Interviewer: How does a binder grip a site made mostly of loops, where aromatic and aliphatic side chains lie among histidines and acidic groups? That is the problem posed by the UPF0173 metal-dependent hydrolase CTN_1413 from Thermotoga neapolitana.

The target sequence is: MKITFLGHAAVLVEGKKNLIIDPFITGNPACPVKLEDLPKIDYILVTHGHGDHLGDAVEIAKKNDAIVISNYEICQYLGKKGVKTHAMHIGGSYLFDFGRVKMTPAVHGSGILDGENIIYGGNPGGFLITLEGKKIYHAGDTGLTKDMELLKEENVDVAFLPIGGNFVMDVEDAIRAVSMISPRKVVPMHYGTWEIIFADVELFKKKVEEMGVECVILEPGESLEL

The starting design, a 70-residue minibinder, is: MPDKDRRLSRRERARHREALLAIAADPRFPRAARRRLRRLARRFGRPGVTVRELFAVERWQYRNGLIPPI

Predicted structure:
């Protein structure tokens, strides 16, 4: 299976089924592709309701007849827009035709910006995806939390972790998250898209590799194989 | 730290221009802000934009709620 980083927090997983996680494509200054360049998408995973994650989920879902997997409140919002959804909550797990998805805890917000109003978007989360015998963790947006220790027993093959600070873990906290999760590989994300979330990614790589975890710094458009 | 005097490449300017225009096209944002975003997008269509200029635009966007909630 092939995993492509599309910039910010957008991740494309191509295998038996094609998944896109947090599909912020349009207006993403880090994203090297346009919506028309995406392959057929079967499932869309949305970690929380912020616009830099929810992104183009409605347009992608309608064009592809894809199913959005998210928390209940985001799925209700999207359902009113005519999108097919599969609702979950934090800690829930479900076996899909491609593999298992579990929503994991996150410490963040999830409000959906709609005009001048913020609509309640439920609890923010991450995803643990078991696909073709491999485990992919996408943390979404989160601060450091002890709940990440629950992942240590999962044998996570690759973890996508936010490191940009201010709204999410900074580099120092993300290093601690790696210690808690103990993944085989970590991919830093959610940094440098804007100045406010700049991070010293080389320091992050150095520190996590000293722990014995491989750090794969993907430039937007780059991929890894599992 | 990024070199603030570095000039953006043509490809970088195009991506940032499209990002500004995407926000400017979104009716959820105030009309006055959307007009300014269109003016800034025209600047990014021309060579010579520095990282310093980009960061100034981004700070303005952040202070005015014009970057999507993160």
């Amino acid at each position: 299976m092939k995993i492509t980083f599309l910039g910010h927090a957008a991740v494309l997983v191509e295998g038996k089924k094609n998944l896109i996680i947090d599909p912020f494509i349009t207006g993403n200054p880090a994203c090297p592709v346009k919506l028309e360049d995406l392959p057929k998408i079967d499932y869309i995973l949305v970690t929380h309701g912020h616009g830099d994650h929810l992104g183009d989920a409605v347009e992608i879902a309608k064009k592809n007849d894809a199913i959005v997997i998210s928390n209940y409140e985001i799925c209700q919002y999207l359902g009113k827009k005519g999108v097919k959804t599969h609702a979950m909550h934090i800690g829930g797990s479900y076996l899909f035709d491609f593999g298992r998805v579990k929503m994991t805890p996150a410490v963040h917000g999830s409000g959906i910006l709609d005009g001048e109003n913020i609509i309640y978007g439920g609890n923010p989360g991450g995803f643990l995806i078991t696909l073709e015998g491999k485990k992919i963790y996408h943390a979404g947006d989160t601060g450091l939390t002890k709940d990440m220790e629950l992942l240590k027993e999962e044998n996570v093959d690759v973890a996508f972790l936010p490191i940009g600070g201010n709204f999410v873990m900074d580099v120092e906290d993300a290093i601690r998250a790696v210690s808690m999760i103990s993944p085989r590989k970590v991919v830093p994300m959610h940094y440098g898209t804007w100045e406010i979330i700049f991070a010293d990614v080389e320091l992050f790589k150095k520190k996590v590799e000293e722990m014995g975890v491989e750090c794969v710094i993907l430039e937007p458009g780059e991929s890894l194989e599992l | 730290m990024p070199d603030k005097d570095r000039r953006l490449s043509r490809r970088e300017r195009a991506r940032h221009r499209e990002a500004l225009l995407a926000i400017a096209a979104d009716p959820r944002f105030p009309r006055a802000a959307r007009r300014r975003l269109r003016r800034l997008a025209r600047r990014f269509g021309r060579p010579g934009v520095t990282v310093r200029e980009l960061f100034a635009v981004e700070r303005w966007q952040y202070r005015n709620g014009l970057i999507p909630p993160i």

What are the judgments based on?

Designer: Every structure and outcome here comes from computed predictions, and no affinity is measured. Each step is compared with the parent sequence, meaning the best design so far.

Interviewer: Binder Y62, in helix 3, rests against target F167 and I196, and the terminal I70 touches target D52, F167 and W194. Any binding benefit from Y62->E + I70->M?

Designer: No predicted benefit and no harm, so the parent sequence stays. E62 keeps only target I196. M70 keeps the isoleucine's partners, adds target H190 and I197, and hydrogen-bonds through its backbone to target H108. The longer, flexible methionine may offset the loss of the ring, but the swaps aren't separated.

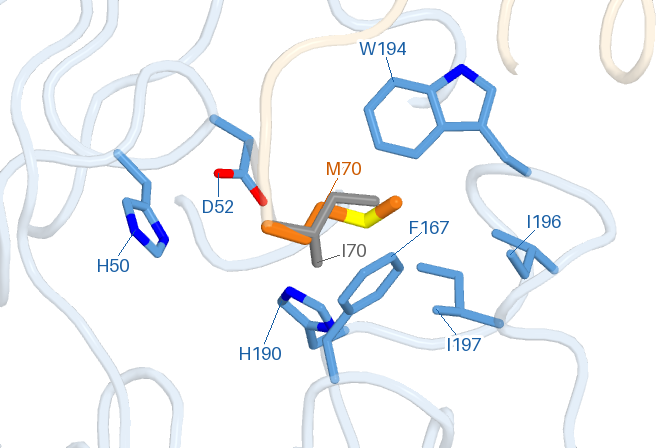
Binder I70->M is shown with the old side chain gray, the new one orange, and target residues, including F167, H190, W194 and I197, blue. Only one of the repeated predictions is pictured each time, with dashes for its possible hydrogen bonds; only those that persist from model to model count as bonds in the text.

Interviewer: Binder P2 touches target F198, while R46, also in a loop, has no lasting target contact. Which better describes the P2->S + R46->G variant: a stronger binder than the parent sequence, or a weaker one?

Designer: A weaker one, by prediction. S2 lets go of target F198, and binder Y62 loses target I196. Glycine may also loosen its loop, so either swap could be responsible.

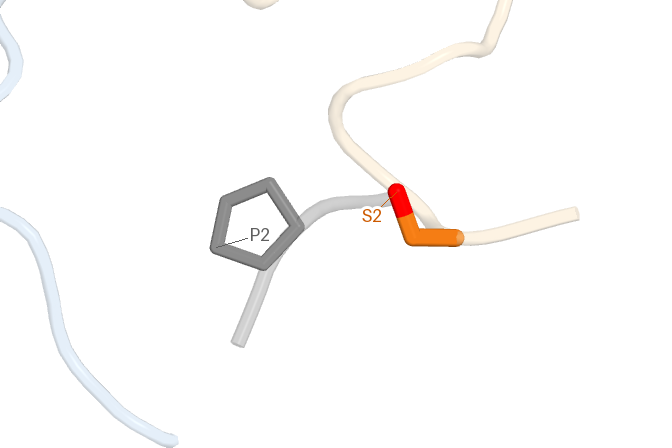
Binder P2->S is shown with the old binder laid onto the new pose and no target residue near enough to draw.

Interviewer: Return to binder Y62, lying against target F167 and I196. After Y62->S alone, does the binder bind more or less avidly?

Designer: Less avidly, the prediction suggests. S62 makes no steady contact with the target. Serine is probably too short to reach this hydrophobic patch.

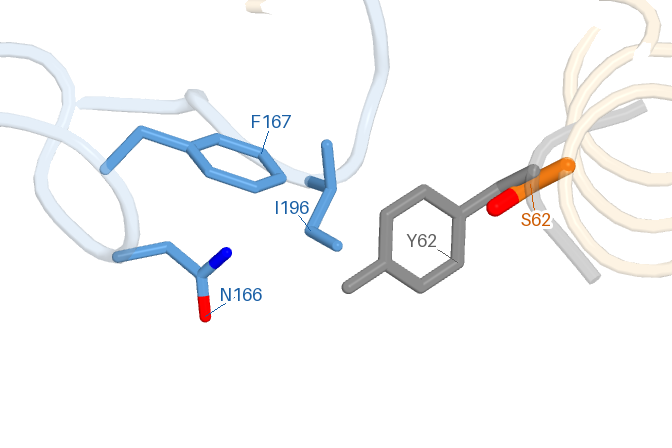
Binder Y62->S is shown with target N166, F167 and I196.

Interviewer: Y62->I + I67->F replaces that same tyrosine and a binder tail residue that touches target W194. How does binding shift, if at all?

Designer: It doesn't shift appreciably in the model. I62 touches target I196, and F67 reaches both W194 and I196 on the target, while binder P69 trades target H50 and L113 for F24. Other hydrophobic side chains can apparently cover this area about as well.

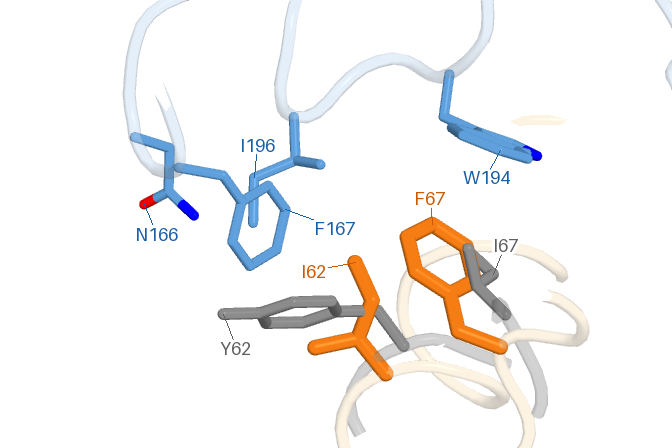
Binder Y62->I + I67->F is shown with target N166, F167, W194 and I196.

Interviewer: Binder P2 sits on target F198, and P69, in the tail, on target H50 and L113. Categorise P2->S + P69->D: affinity-enhancing, affinity-reducing or affinity-neutral.

Designer: Affinity-neutral, as computed. S2 again loses its contact. D69 keeps the proline's partners and adds hydrogen bonds to the backbone of target G51 and D52, plausibly helped by having the backbone NH that proline lacks. Either those bonds compensate for S2, or P2->S costs little and R46->G caused the earlier decline.

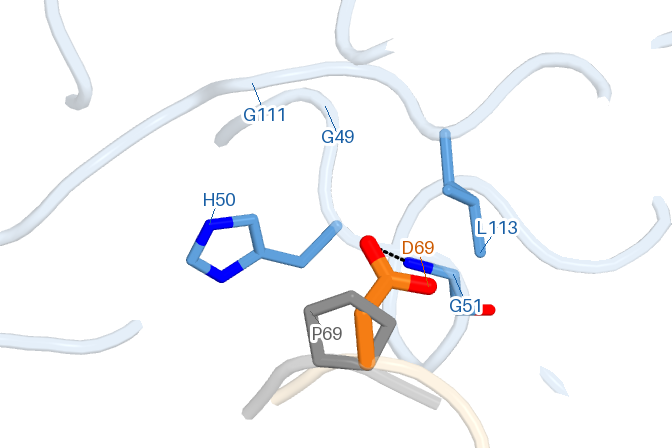
Binder P69->D is shown with target residues including H50, G51 and L113.

Interviewer: At the binder's N-terminus, M1 and P2 both lean on target F198. Any binding benefit from M1->I + P2->F?

Designer: None. It's a predicted liability. F2 still meets target F198, but I1 only grazes it. Farther away, binder Y62 loses target I196 and P69 changes partners. The new shapes may seat the binder differently, though neither swap can be singled out.

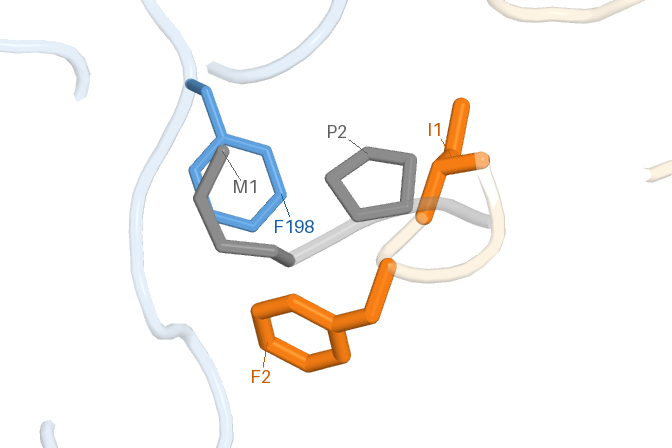
Binder M1->I + P2->F is shown with target F198.

Interviewer: Binder K4, in the opening loop, just brushes target E195, and P69 contacts target H50 and L113. Is the K4->Y + P69->N variant a stronger binder than the parent sequence, or a weaker one?

Designer: Neither; it is predicted to bind about equivalently. Y4 remains marginal. N69 keeps target H50, loses L113 and forms a backbone hydrogen bond with target G51. Position 69 seems to tolerate a small polar residue, perhaps by exchanging packing for hydrogen bonding.

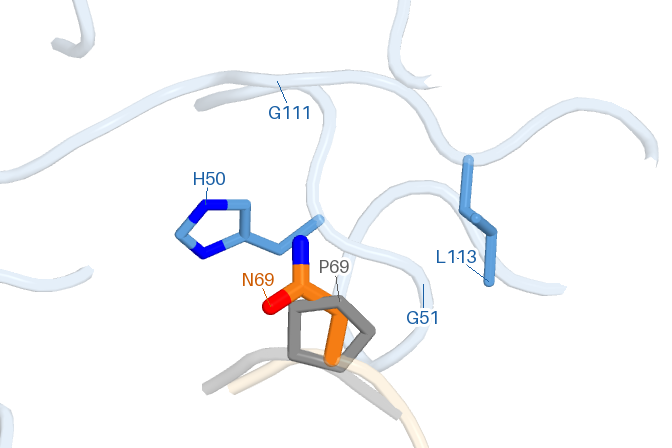
Binder P69->N is shown with target H50, G51, G111 and L113.

Interviewer: Binder E58, in helix 3, lies against target W194 and hydrogen-bonds to the backbone of target E195. Pair it with that same proline: after E58->R + P69->N, is binding more or less avid?

Designer: Far less avid, by prediction. No reliable bound arrangement emerges, so there are no new contacts to describe. Since P69->N is tolerated in the previous step, E58->R is the likely cause. Arginine is longer, oppositely charged and unable to stand in for a carboxylate as a hydrogen-bond acceptor.

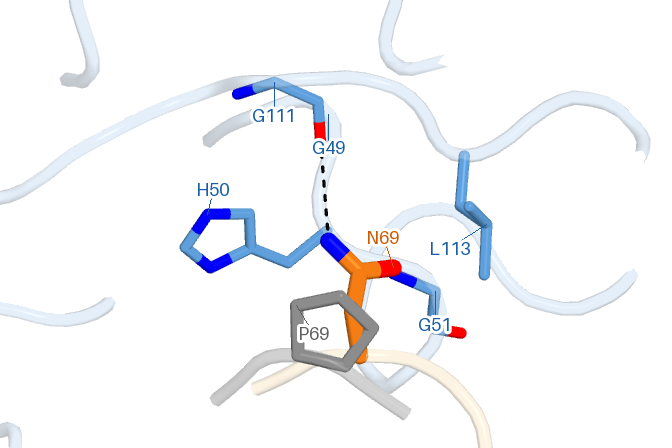
Binder P69->N is shown with target G49, H50, G51, G111 and L113.

Interviewer: Binder H16, in helix 1, touches target P29, and R59, in helix 3, forms a salt bridge with target E195. Can you tell me how binding shifts, if at all, with H16->Y + R59->H?

Designer: It shifts downward in the model. Y16 still touches target P29. H59 contacts and hydrogen-bonds to target E195, but the salt bridge is gone. A shorter, mostly neutral histidine may suit that acid less well, although H16->Y could contribute.

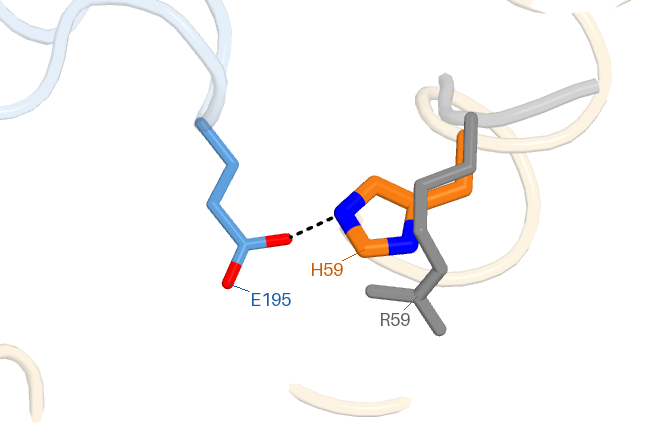
Binder R59->H is shown with target E195.

Interviewer: Binder E58 meets target W194 and the E195 backbone, while I70 meets target D52, F167 and W194. Is E58->D + I70->M affinity-enhancing, affinity-reducing or affinity-neutral?

Designer: Affinity-enhancing, as predicted, and both swaps enter the parent sequence. D58 preserves the glutamate's interactions with a shorter side chain. M70 adds target H190 and I197, and its backbone hydrogen-bonds to target H50 and H108. Binder P68 also gains target F24 and W194. Methionine plausibly fills this recess better, a benefit Y62->E may have masked earlier, but neither swap appears alone, so the credit belongs to the pair.

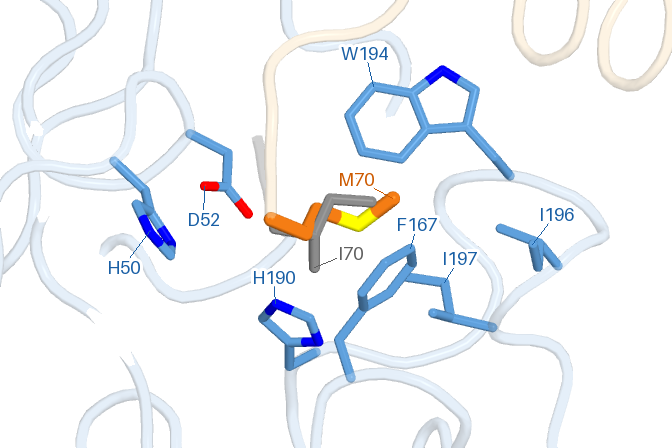
Binder I70->M is shown with target residues including H50, D52, F167, H190, W194 and I197.

Interviewer: In this new parent sequence, binder R59 lies along target E195 as well as forming the salt bridge. Any binding benefit from R59->Y?

Designer: None; the model makes it a liability. Y59 has no stable target contact, and binder Y62 and P69 lose target F167 and L113, respectively. As with histidine, a ring seems a poor replacement for a long, flexible cation beside this glutamate.

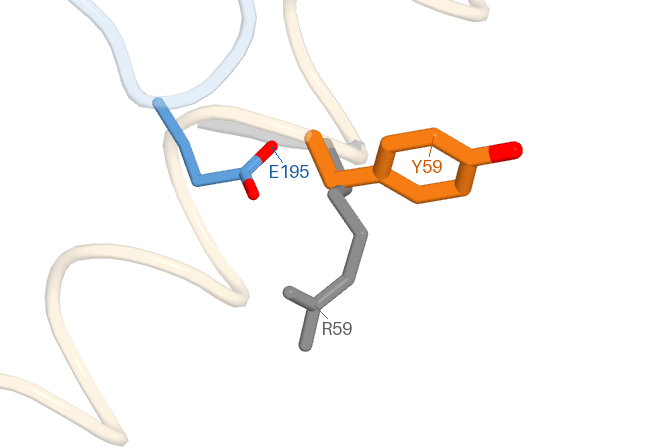
Binder R59->Y is shown with target E195.

Interviewer: Binder R11 and I23, both in helix 1, have no persistent contact with the target. Which describes the R11->A + I23->A variant: stronger than the parent sequence, or weaker?

Designer: Slightly stronger, by prediction, and both swaps are carried forward. Neither alanine engages the target, though binder R28 regains a contact with target G115. Alanine favors helices, which may help, but the contacts don't really explain the gain.

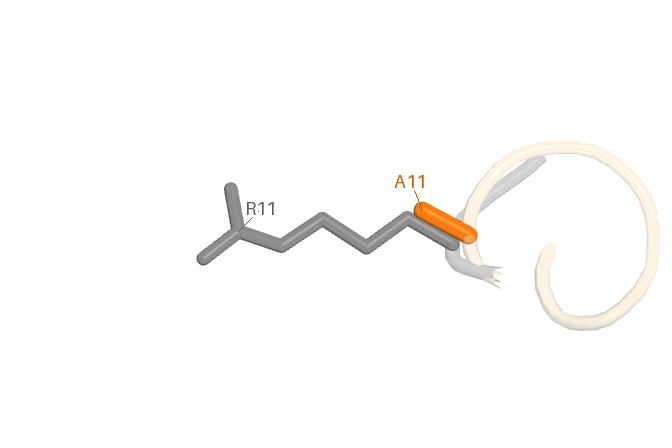
Binder R11->A is shown with no target residue close enough to draw.

Interviewer: Binder P30 is a loop residue, also without a steady target partner. After P30->S, does the binder bind more or less avidly?

Designer: A little more avidly, it seems from the model, so S30 joins the parent sequence. It has no steady partner either, but nearby binder R28 now rests on target L113. A more flexible loop might allow that, though the link is uncertain.

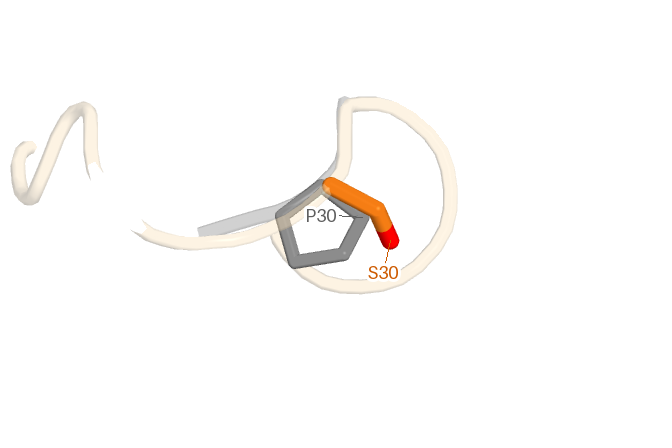
Binder P30->S is shown with no target residue within drawing range.

Interviewer: Binder M1 now only skims target F198, and F55, in helix 3, lies against target E195. How does binding shift, if at all, with M1->F + F55->K?

Designer: Predicted binding shifts downward. F1 has no steady contact, and K55 touches target E195 without forming a salt bridge. Binder P2 loses target F198, and D58 loses its packing against target E195. Placing a positive charge near an acid is apparently not enough, though either swap could account for the drop.

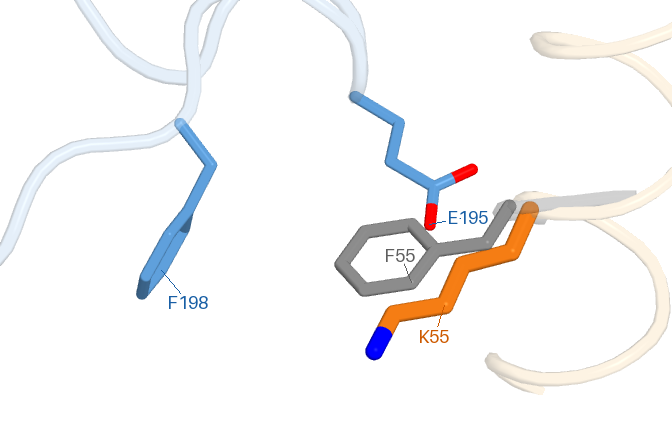
Binder F55->K is shown with target E195 and F198.

Interviewer: Binder D58 contacts target W194 and E195 and hydrogen-bonds to the latter's backbone. Categorise D58->N: affinity-enhancing, affinity-reducing or affinity-neutral.

Designer: Affinity-neutral in the prediction, so D58 stays. N58 keeps those interactions, suggesting that accepting a hydrogen bond matters more here than negative charge. Binder R59 loses its salt bridge to target E195 without clear cost, so that bridge alone may not explain the preference for arginine.

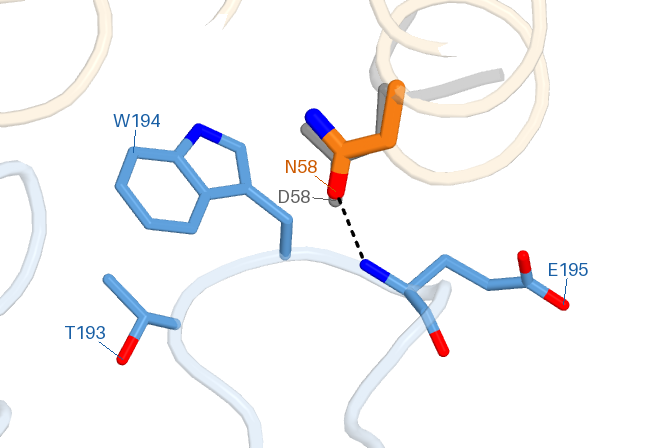
Binder D58->N is shown with target T193, W194 and E195.

Interviewer: Which design comes out best overall?

Designer: The one carrying R11->A + I23->A + P30->S + E58->D + I70->M. It is predicted to bind far better than the starting design, with moderate confidence in the modelled interface.

Its sequence is: MPDKDRRLSRAERARHREALLAAAADPRFSRAARRRLRRLARRFGRPGVTVRELFAVDRWQYRNGLIPPM

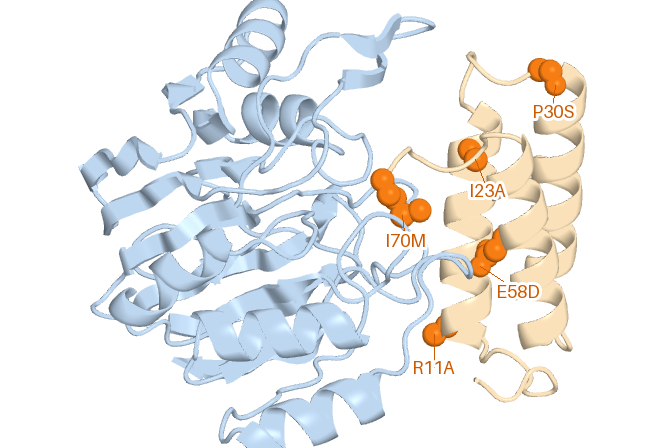
The whole final complex is shown with the target pale blue, the binder pale orange, and side chains that differ from the start as orange spheres.

Interviewer: So what does this target want from a binder?

Designer: The predictions favor an interface carried by helix 3 and the tail, around target F167 and the loop containing target W194 and E195. Binder position 58 suits a hydrogen-bond acceptor such as aspartate or asparagine, 59 suits arginine, and 62 needs enough length to reach target I196, as tyrosine does. Position 67 accommodates a hydrophobic side chain against target W194, while 69 tolerates proline or a small polar residue. Methionine at 70, reaching target H190 and I197, is favored together with D58.

Around that core, binder R15, H16 and A19 meet the target's P29 loop, P2 covers target F198, and F55 lies on target E195. Away from direct contact, alanines at 11 and 23 and serine at 30 bring slight predicted gains.

The predictions disfavor serine at 62, tyrosine at 59 and, most sharply, the pair containing arginine at 58. Histidine at 59, lysine at 55 and reshaped hydrophobic residues at the N-terminus also look unpromising, though that evidence comes only from paired swaps.